A cysteine flanked by a glycine and a leucine marks a loop on the target, a 2Fe-2S ferredoxin. Beside this loop lie strands bearing aromatic side chains, and a 91-residue minibinder is modelled across both surfaces. All structures and effects on binding described here are computed rather than measured, and they may be mistaken.

Target sequence: MEKPKHHIFVSASFRLTGKQKGFCQGKDAAEIVQMIAEEIDNQGVSDEIMVSTTGCLNLCDQGPIVIVYPENVWYGGVTSEDAEDIVSAVLGGTVVERLVIT

Starting binder sequence: MRMKRVTVRQAQRRVRRAERWFDRNRANGLRLIELDPGVSFWIERNGRPIGLFLVAFDVRYGELFVVVPRLKGQRFPPSLERFLDELFASN

This is the structural model for those sequences.
Amino acid sequence: MEKPKHHIFVSASFRLTGKQKGFCQGKDAAEIVQMIAEEIDNQGVSDEIMVSTTGCLNLCDQGPIVIVYPENVWYGGVTSEDAEDIVSAVLGGTVVERLVIT
Amino acid sequence: MRMKRVTVRQAQRRVRRAERWFDRNRANGLRLIELDPGVSFWIERNGRPIGLFLVAFDVRYGELFVVVPRLKGQRFPPSLERFLDELFASN
Repeated sequence: MEKPKHHIFVSASFRLTGKQKGFCQGKDAAEIVQMIAEEIDNQGVSDEIMVSTTGCLNLCDQGPIVIVYPENVWYGGVTSEDAEDIVSAVLGGTVVERLVIT
Repeated sequence: MRMKRVTVRQAQRRVRRAERWFDRNRANGLRLIELDPGVSFWIERNGRPIGLFLVAFDVRYGELFVVVPRLKGQRFPPSLERFLDELFASN
């Protein structure tokens, strides 16, 4: 596949070092990624939009964090229920204003 | 945005090379700030974030990527651009 037109990154608050303590506790990051991937498939745009997880971005108090590139839009407090709105906003060239962090 | 599909070993090698390069370039105000061990870093210049250095996982294809997004409105200095070109050209 060539480079996607849009890339959505979902920060995970989980570390690989076993038990975790701290603000980056994102139990829902896996659900967020899965629901975004499902919505991409549902809208038939898997050749345009890619979704990936990253490690913690040191913004845990505003997490879960979702970033959209190349638009450079940063969302915080994201839940899996936001997945449809996020994908639709990417396709529509808009933002989900309630989620935008400054 | 530079992005390359990698194995785990290739990702680790690229991270180590980047850490060494940024260490050598501290005097130029360039820093690689670890956010999550081995996978997420800020790139800073003179104390300001200018980009990210990420190992990312694509859940749909089960693949790893090294990706270096630039923050909006930021430029990488030419020396960093040359380093990244070399880093992404290697296998």

In the starting design, binder Ser40 and Asp36 hydrogen-bond to the backbone of target Gly55 and Cys56, respectively. Binder Phe57 pairs its backbone with target Thr53, while several nonpolar side chains gather around target Phe9. Each candidate is made from the current lead, initially this design, and compared with it.

The first candidate changes serine 40 to threonine and proline 69 to leucine, and predicted affinity increases greatly. On binder strand 3, Thr40 keeps the hydrogen bond to target Gly55. On strand 5, Leu69 retains the contact with target Tyr69 and also reaches Phe9. Binder Leu52 and Leu54 gain contacts with target Leu57 and Phe9, respectively. Both new residues suit strands better than their predecessors, which may help, but their contributions cannot be separated. This candidate becomes the current lead.

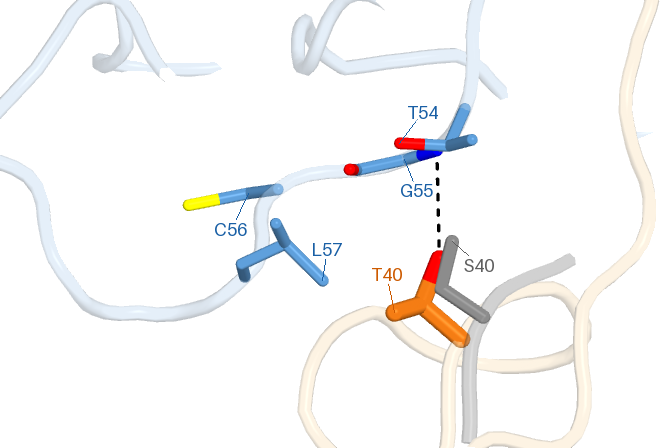
Serine 40 to threonine beside target Gly55 and Cys56, with the old side chain gray, the new one orange and target residues blue. Only one of the repeated predictions is pictured each time, with dashes for its possible hydrogen bonds; the text follows the consensus of the predictions, so the two can differ.

Changing phenylalanine 57 to asparagine and lysine 72 to glutamine is predicted to be neutral. Asn57, on strand 4, preserves the pairing with target Thr53 and touches Phe14, although binder Leu64 loses target Leu16. Loop position 72 still only grazes target Asn72. Backbone pairing needs no particular side chain, which may explain the tolerance. Neither replacement is kept.

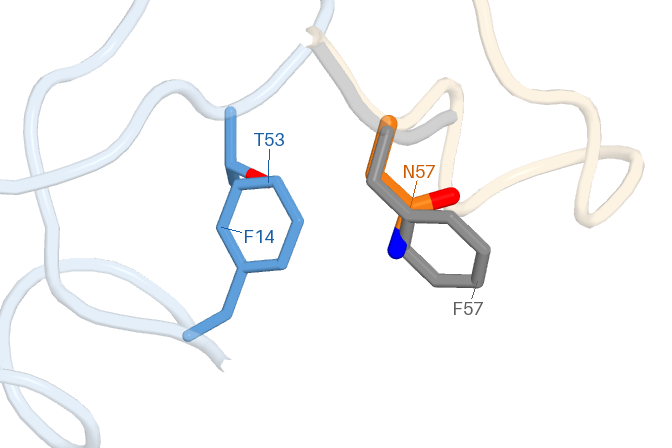
Phenylalanine 57 to asparagine, with target Phe14 and Thr53.

With arginine 26 to alanine and arginine 60 to lysine, both in loops, predicted affinity is essentially unchanged. Position 26 has no persistent target contact in either form. Lys60 gives up the contact with target Ala37 but maintains the salt bridge to Asp41, so either positive side chain appears adequate. The current lead stands.

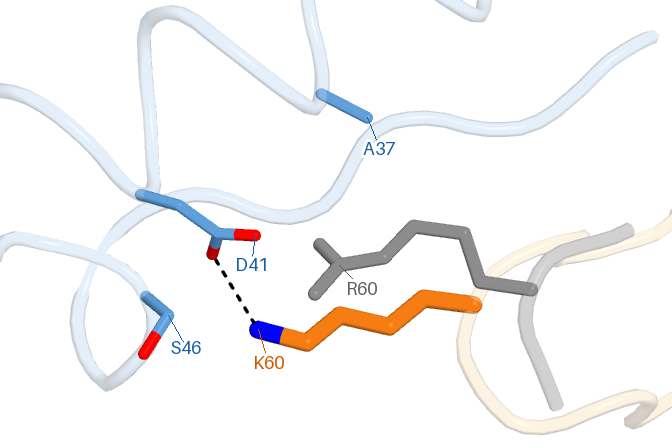
Arginine 60 to lysine, near target Ala37 and Asp41.

The replacement of threonine 40 to isoleucine is predicted to be deleterious and is set aside. Isoleucine rests against target Gly55 and Leu57 but has no hydroxyl to bond with the Gly55 backbone. Binder Val39 and Leu71 also lose target Leu16 and Trp74, respectively. A new backbone hydrogen bond from binder Val55 to target Thr54 apparently fails to compensate.

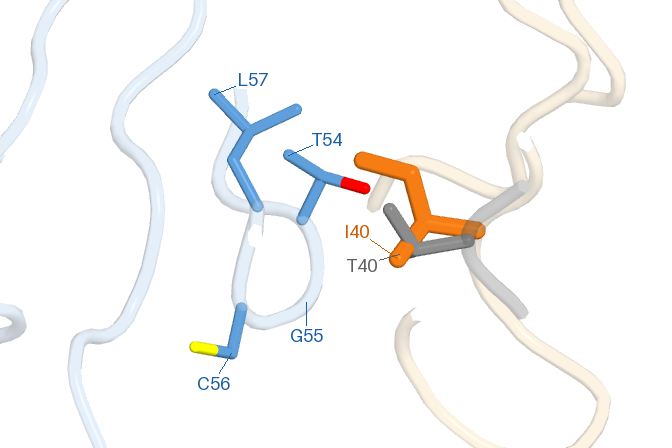
Threonine 40 to isoleucine, beside target Gly55 and Leu57.

Changing valine 39 to glutamine decreases predicted affinity. On strand 3, valine lies against target Phe14 and Leu16, whereas glutamine meets Gly55 instead. The current lead's salt bridge from binder Asp36 to target Arg15 disappears, as does the contact of binder Leu64 with target Leu16. The cost may come from this wider disturbance, and Val39 stays.

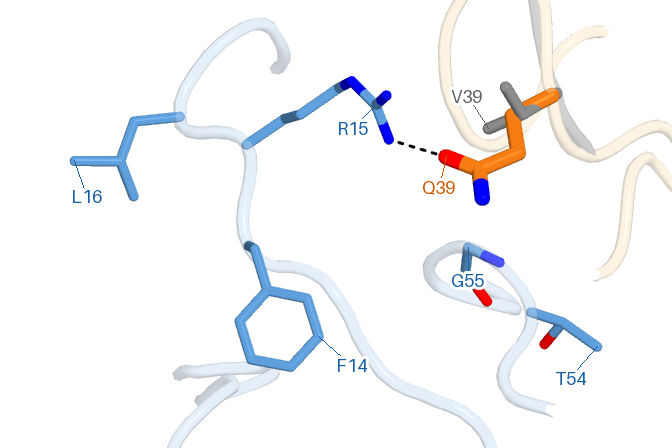
Valine 39 to glutamine, among target Phe14, Leu16 and Gly55.

For leucine 71 to tyrosine, predicted affinity decreases. Both side chains reach from a binder loop to target Trp74, so the contacts do not explain the difference. The current lead keeps its leucine.

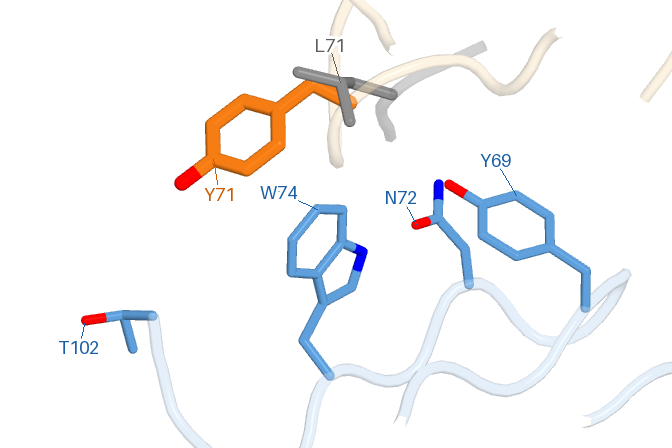
Leucine 71 to tyrosine, with target Tyr69, Asn72 and Trp74.

Glutamine 12 to methionine, in the binder's first helix, is predicted to be neutral. Glutamine only brushes target Leu16, and methionine makes no lasting contact, so there is probably little to lose here. The replacement is not carried forward.

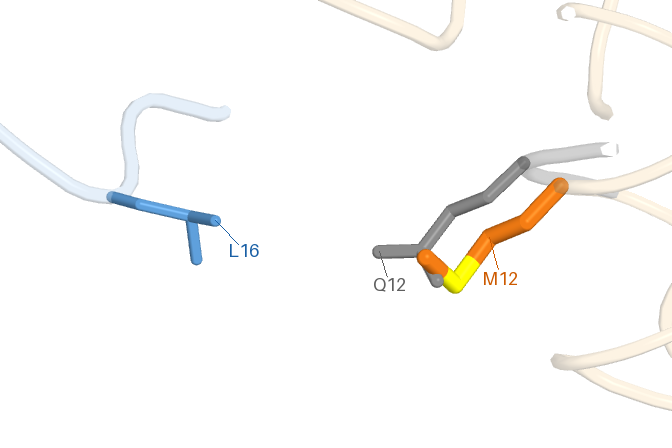
Glutamine 12 to methionine, near target Leu16.

Combining methionine 3 to serine with leucine 64 to valine is predicted to be deleterious. On strand 1, Ser3 gives up marginal contacts with target Lys3, Pro4 and His7. On strand 5, the shorter Val64 no longer reaches target Leu16. Binder Val39 also loses target Phe14 and Leu16, and binder Asp36 loses its salt bridge. Looser packing on this target loop is a plausible cause, though neither replacement is tested alone. Both are dropped.

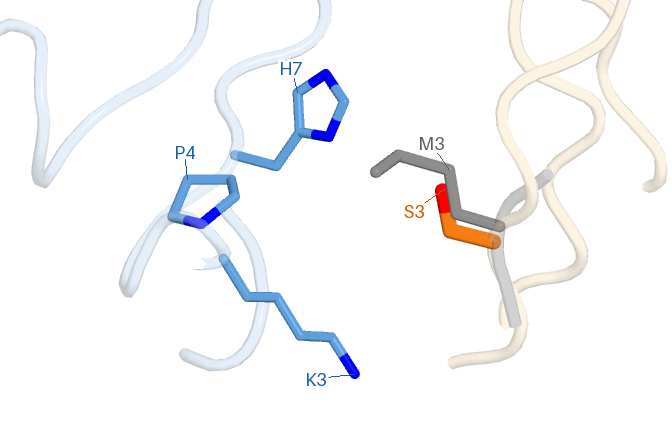
Methionine 3 to serine, beside target Lys3, Pro4 and His7.

Predicted affinity decreases on changing aspartate 36 to alanine. From strand 2, aspartate forms a salt bridge with target Arg15 and a hydrogen bond with the Cys56 backbone. Alanine can make neither and merely touches target Gly55, which suggests that the carboxylate matters. Asp36 is retained.

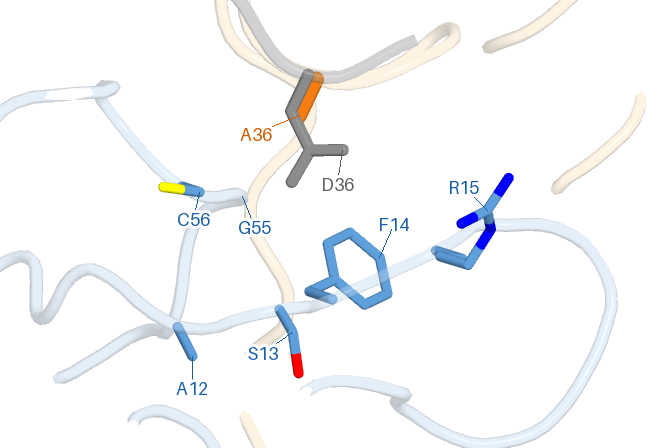
Aspartate 36 to alanine, with target Arg15, Gly55 and Cys56.

Next door, leucine 35 to alanine increases predicted affinity. Alanine keeps the contact with target Leu57 and adds Asn58. Binder Thr40 now also touches target Leu57, while binder Trp42 hydrogen-bonds to that residue's backbone and meets target Leu59. Removing bulk may let the target loop settle closer to these neighbors. The current lead now includes Ala35.

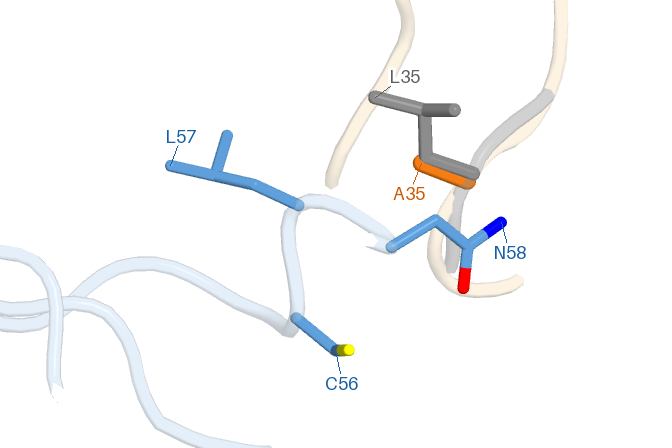
Leucine 35 to alanine, against target Cys56, Leu57 and Asn58.

Valine 59 to proline leaves predicted affinity about the same. Either residue offers a small nonpolar surface to Val33 on a target helix, and the binder loop seems to accommodate proline's restricted backbone. Valine remains in place.

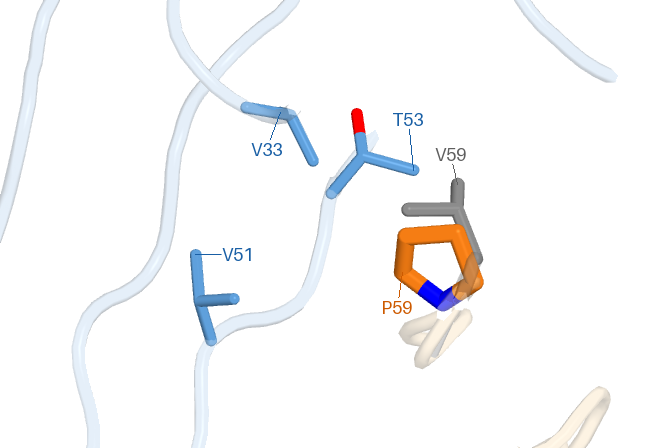
Valine 59 to proline, near target Val33, Val51 and Thr53.

Changing threonine 40 to asparagine is predicted to be deleterious. Asparagine keeps the bond to target Gly55 and adds others to Thr54 and the Cys56 backbone, but loses contact with Leu57. Binder Val55 also gains a backbone bond to target Thr54. Extra hydrogen bonds may not repay the cost of stripping water from an amide. Threonine, which supplies both a hydroxyl and a methyl group, stays.

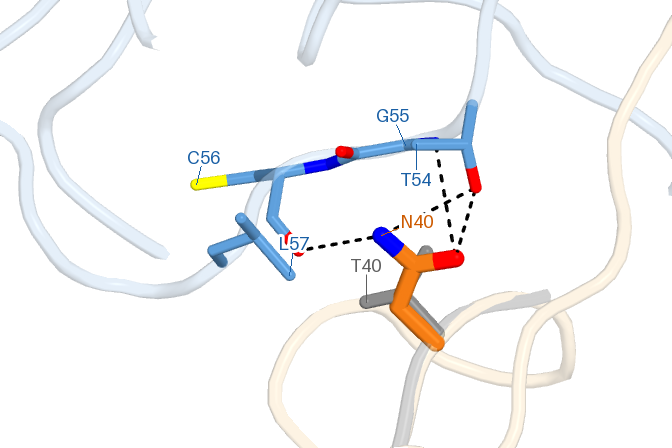
Threonine 40 to asparagine, alongside target Thr54 through Leu57.

With alanine 35 to glutamine, predicted affinity decreases. Glutamine trades packing against target Leu57 and Asn58 for a hydrogen bond to Asn58, while binder Trp42 and Leu54 lose target Leu59 and Phe9, respectively. Alanine is kept, and its advantage over both leucine and glutamine suggests that space is limited here.

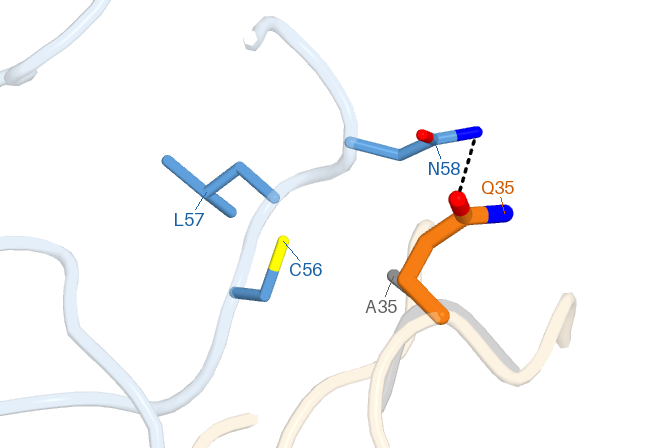
Alanine 35 to glutamine, beside target Leu57 and Asn58.

Together, valine 39 to asparagine and lysine 72 to aspartate are predicted to be neutral. Asn39 leaves target Phe14 and Leu16 and only skims Gly55, while Asp72 makes fuller contact with target Asn72. Either the two effects offset each other, or valine's contacts matter less than the glutamine candidate suggests. Neither replacement is adopted.

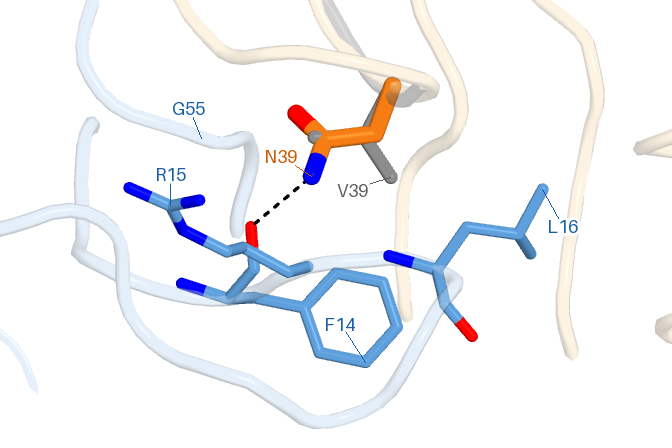
Valine 39 to asparagine, with target Phe14, Leu16 and Gly55.

Pairing leucine 54 to serine with glutamate 63 to valine decreases predicted affinity. On strand 4, Ser54 touches target Thr54 in place of Phe9, while position 63 on strand 5 stays at the fringe, near target Met1. Binder Met1 and Met3 gain contacts, but Val39, Thr40 and Leu52 lose target Leu16, Leu57 and Trp74, respectively. Reduced hydrophobic packing is a likely cost of the pair, which is discarded.

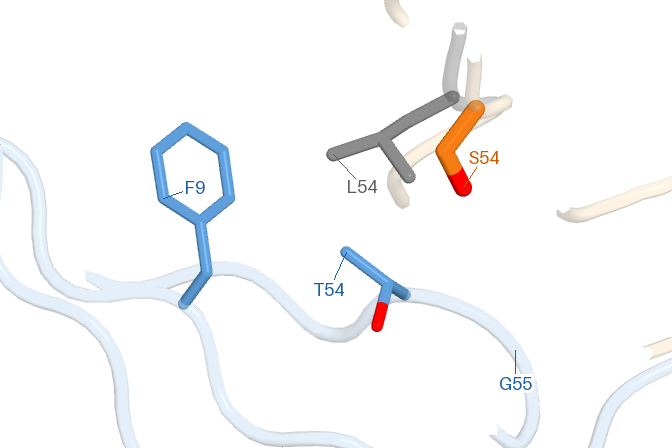
Leucine 54 to serine, near target Phe9 and Thr54.

Phenylalanine 65 to histidine is predicted to be beneficial. Both rings extend from strand 5 to target Met50, and the only other change is that binder Asp58 no longer rests against that methionine. A smaller, more polar ring may suit this spot, but the contacts offer no clear explanation. His65 joins the current lead.

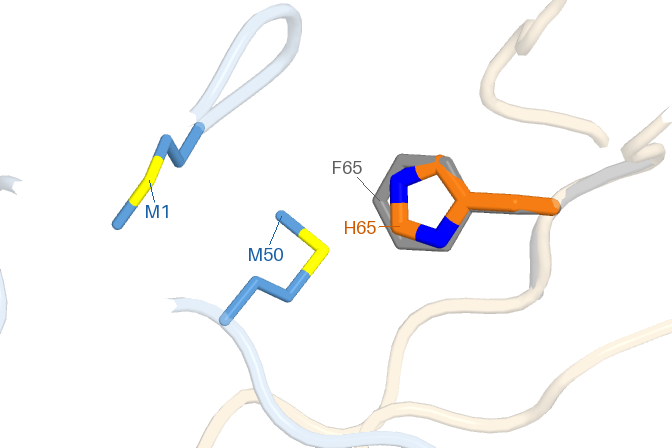
Phenylalanine 65 to histidine, with target Met1 and Met50.

A candidate carrying aspartate 36 to phenylalanine and phenylalanine 57 to histidine shows decreased predicted affinity. Phe36 spreads onto target Phe14 and Arg15 but forfeits the hydrogen bond to Cys56. His57 remains paired with target Thr53, though an additional backbone bond there is lost. Among other shifts, binder Val59 pairs with target Val51 and binder Ala35 loses target Asn58. The result fits a need for aspartate at position 36 without isolating it, and both replacements are rejected.

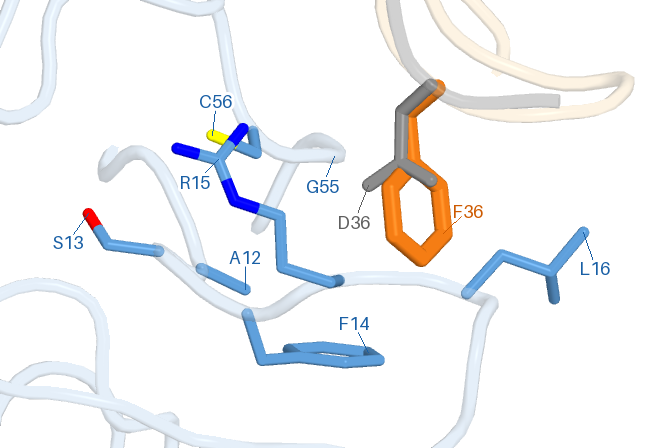
Aspartate 36 to phenylalanine, among target Phe14, Arg15, Gly55 and Cys56.

Lysine 72 to arginine is predicted to be neutral. Lysine scarcely reaches target Asn72, whereas arginine lies against it and hydrogen-bonds to its backbone. The gain may be offset by the cost of ordering a flexible side chain. The current lead is unchanged.

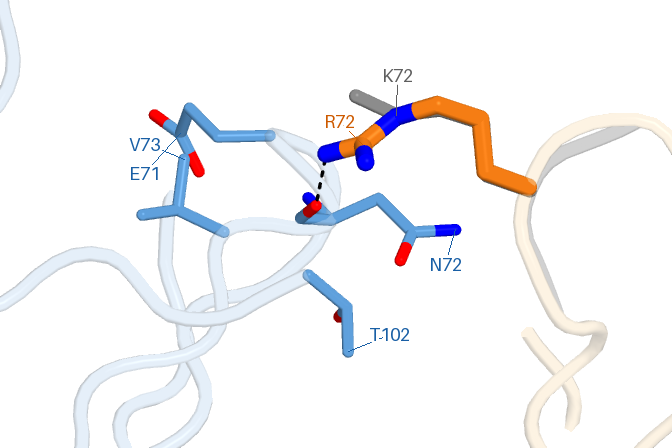
Lysine 72 to arginine, beside target Glu71, Asn72 and Val73.

Changing valine 55 to isoleucine and aspartate 58 to asparagine, both on strand 4, has little effect on predicted affinity. Ile55 approaches more target residues than valine, but only glancingly. Asn58 firms up the contact with target Met50 and bonds to the Val51 backbone. Elsewhere, binder Met3 and Asp36 gain contacts while Leu54 and Arg60 lose some, so the changes may cancel. Neither replacement is kept.

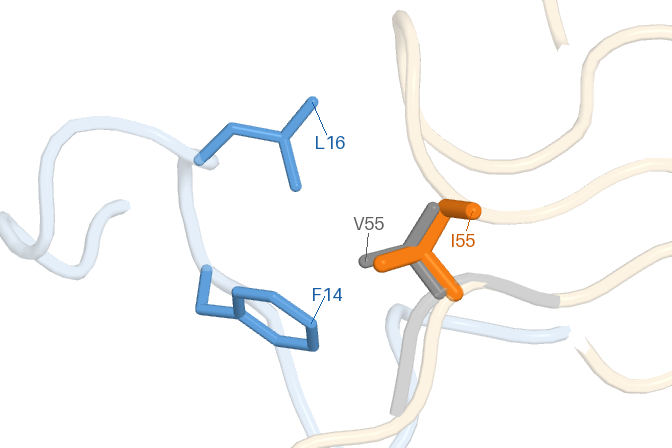
Valine 55 to isoleucine, near target Phe14 and Leu16.

The best design overall combines leucine 35 to alanine, serine 40 to threonine, phenylalanine 65 to histidine and proline 69 to leucine. Its predicted affinity is far higher than that of the start, and its interface is modelled with confidence.

Final binder sequence: MRMKRVTVRQAQRRVRRAERWFDRNRANGLRLIEADPGVTFWIERNGRPIGLFLVAFDVRYGELHVVVLRLKGQRFPPSLERFLDELFASN

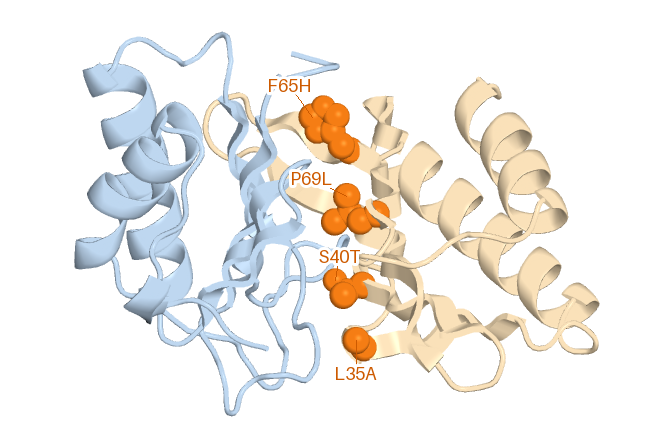
The whole final complex, with the target pale blue, the binder pale orange and side chains that differ from the start as orange spheres.

Against the target loop from Gly55 to Leu59, the predictions favor compact binder side chains: alanine at 35, a hydrogen-bonding aspartate at 36 and threonine at 40, with Trp42 alongside. They also favor broad nonpolar coverage, with binder leucines 54 and 69 on target Phe9, leucines 52 and 71 on target Trp74 and, less certainly, Val39 and Leu64 near target Leu16. Histidine is preferred to phenylalanine at binder position 65, facing target Met50. Backbone pairing from position 57 to target Thr53 and a positive charge at 60 opposite target Asp41 complete the modelled interface, while binder positions 12, 26, 59 and 72 appear tolerant. The predictions disfavor bulk at 35, glutamine at 39, tyrosine at 71, nonpolar replacements at 36 or 40, and hydrogen bonds gained at the expense of packing against target Leu57.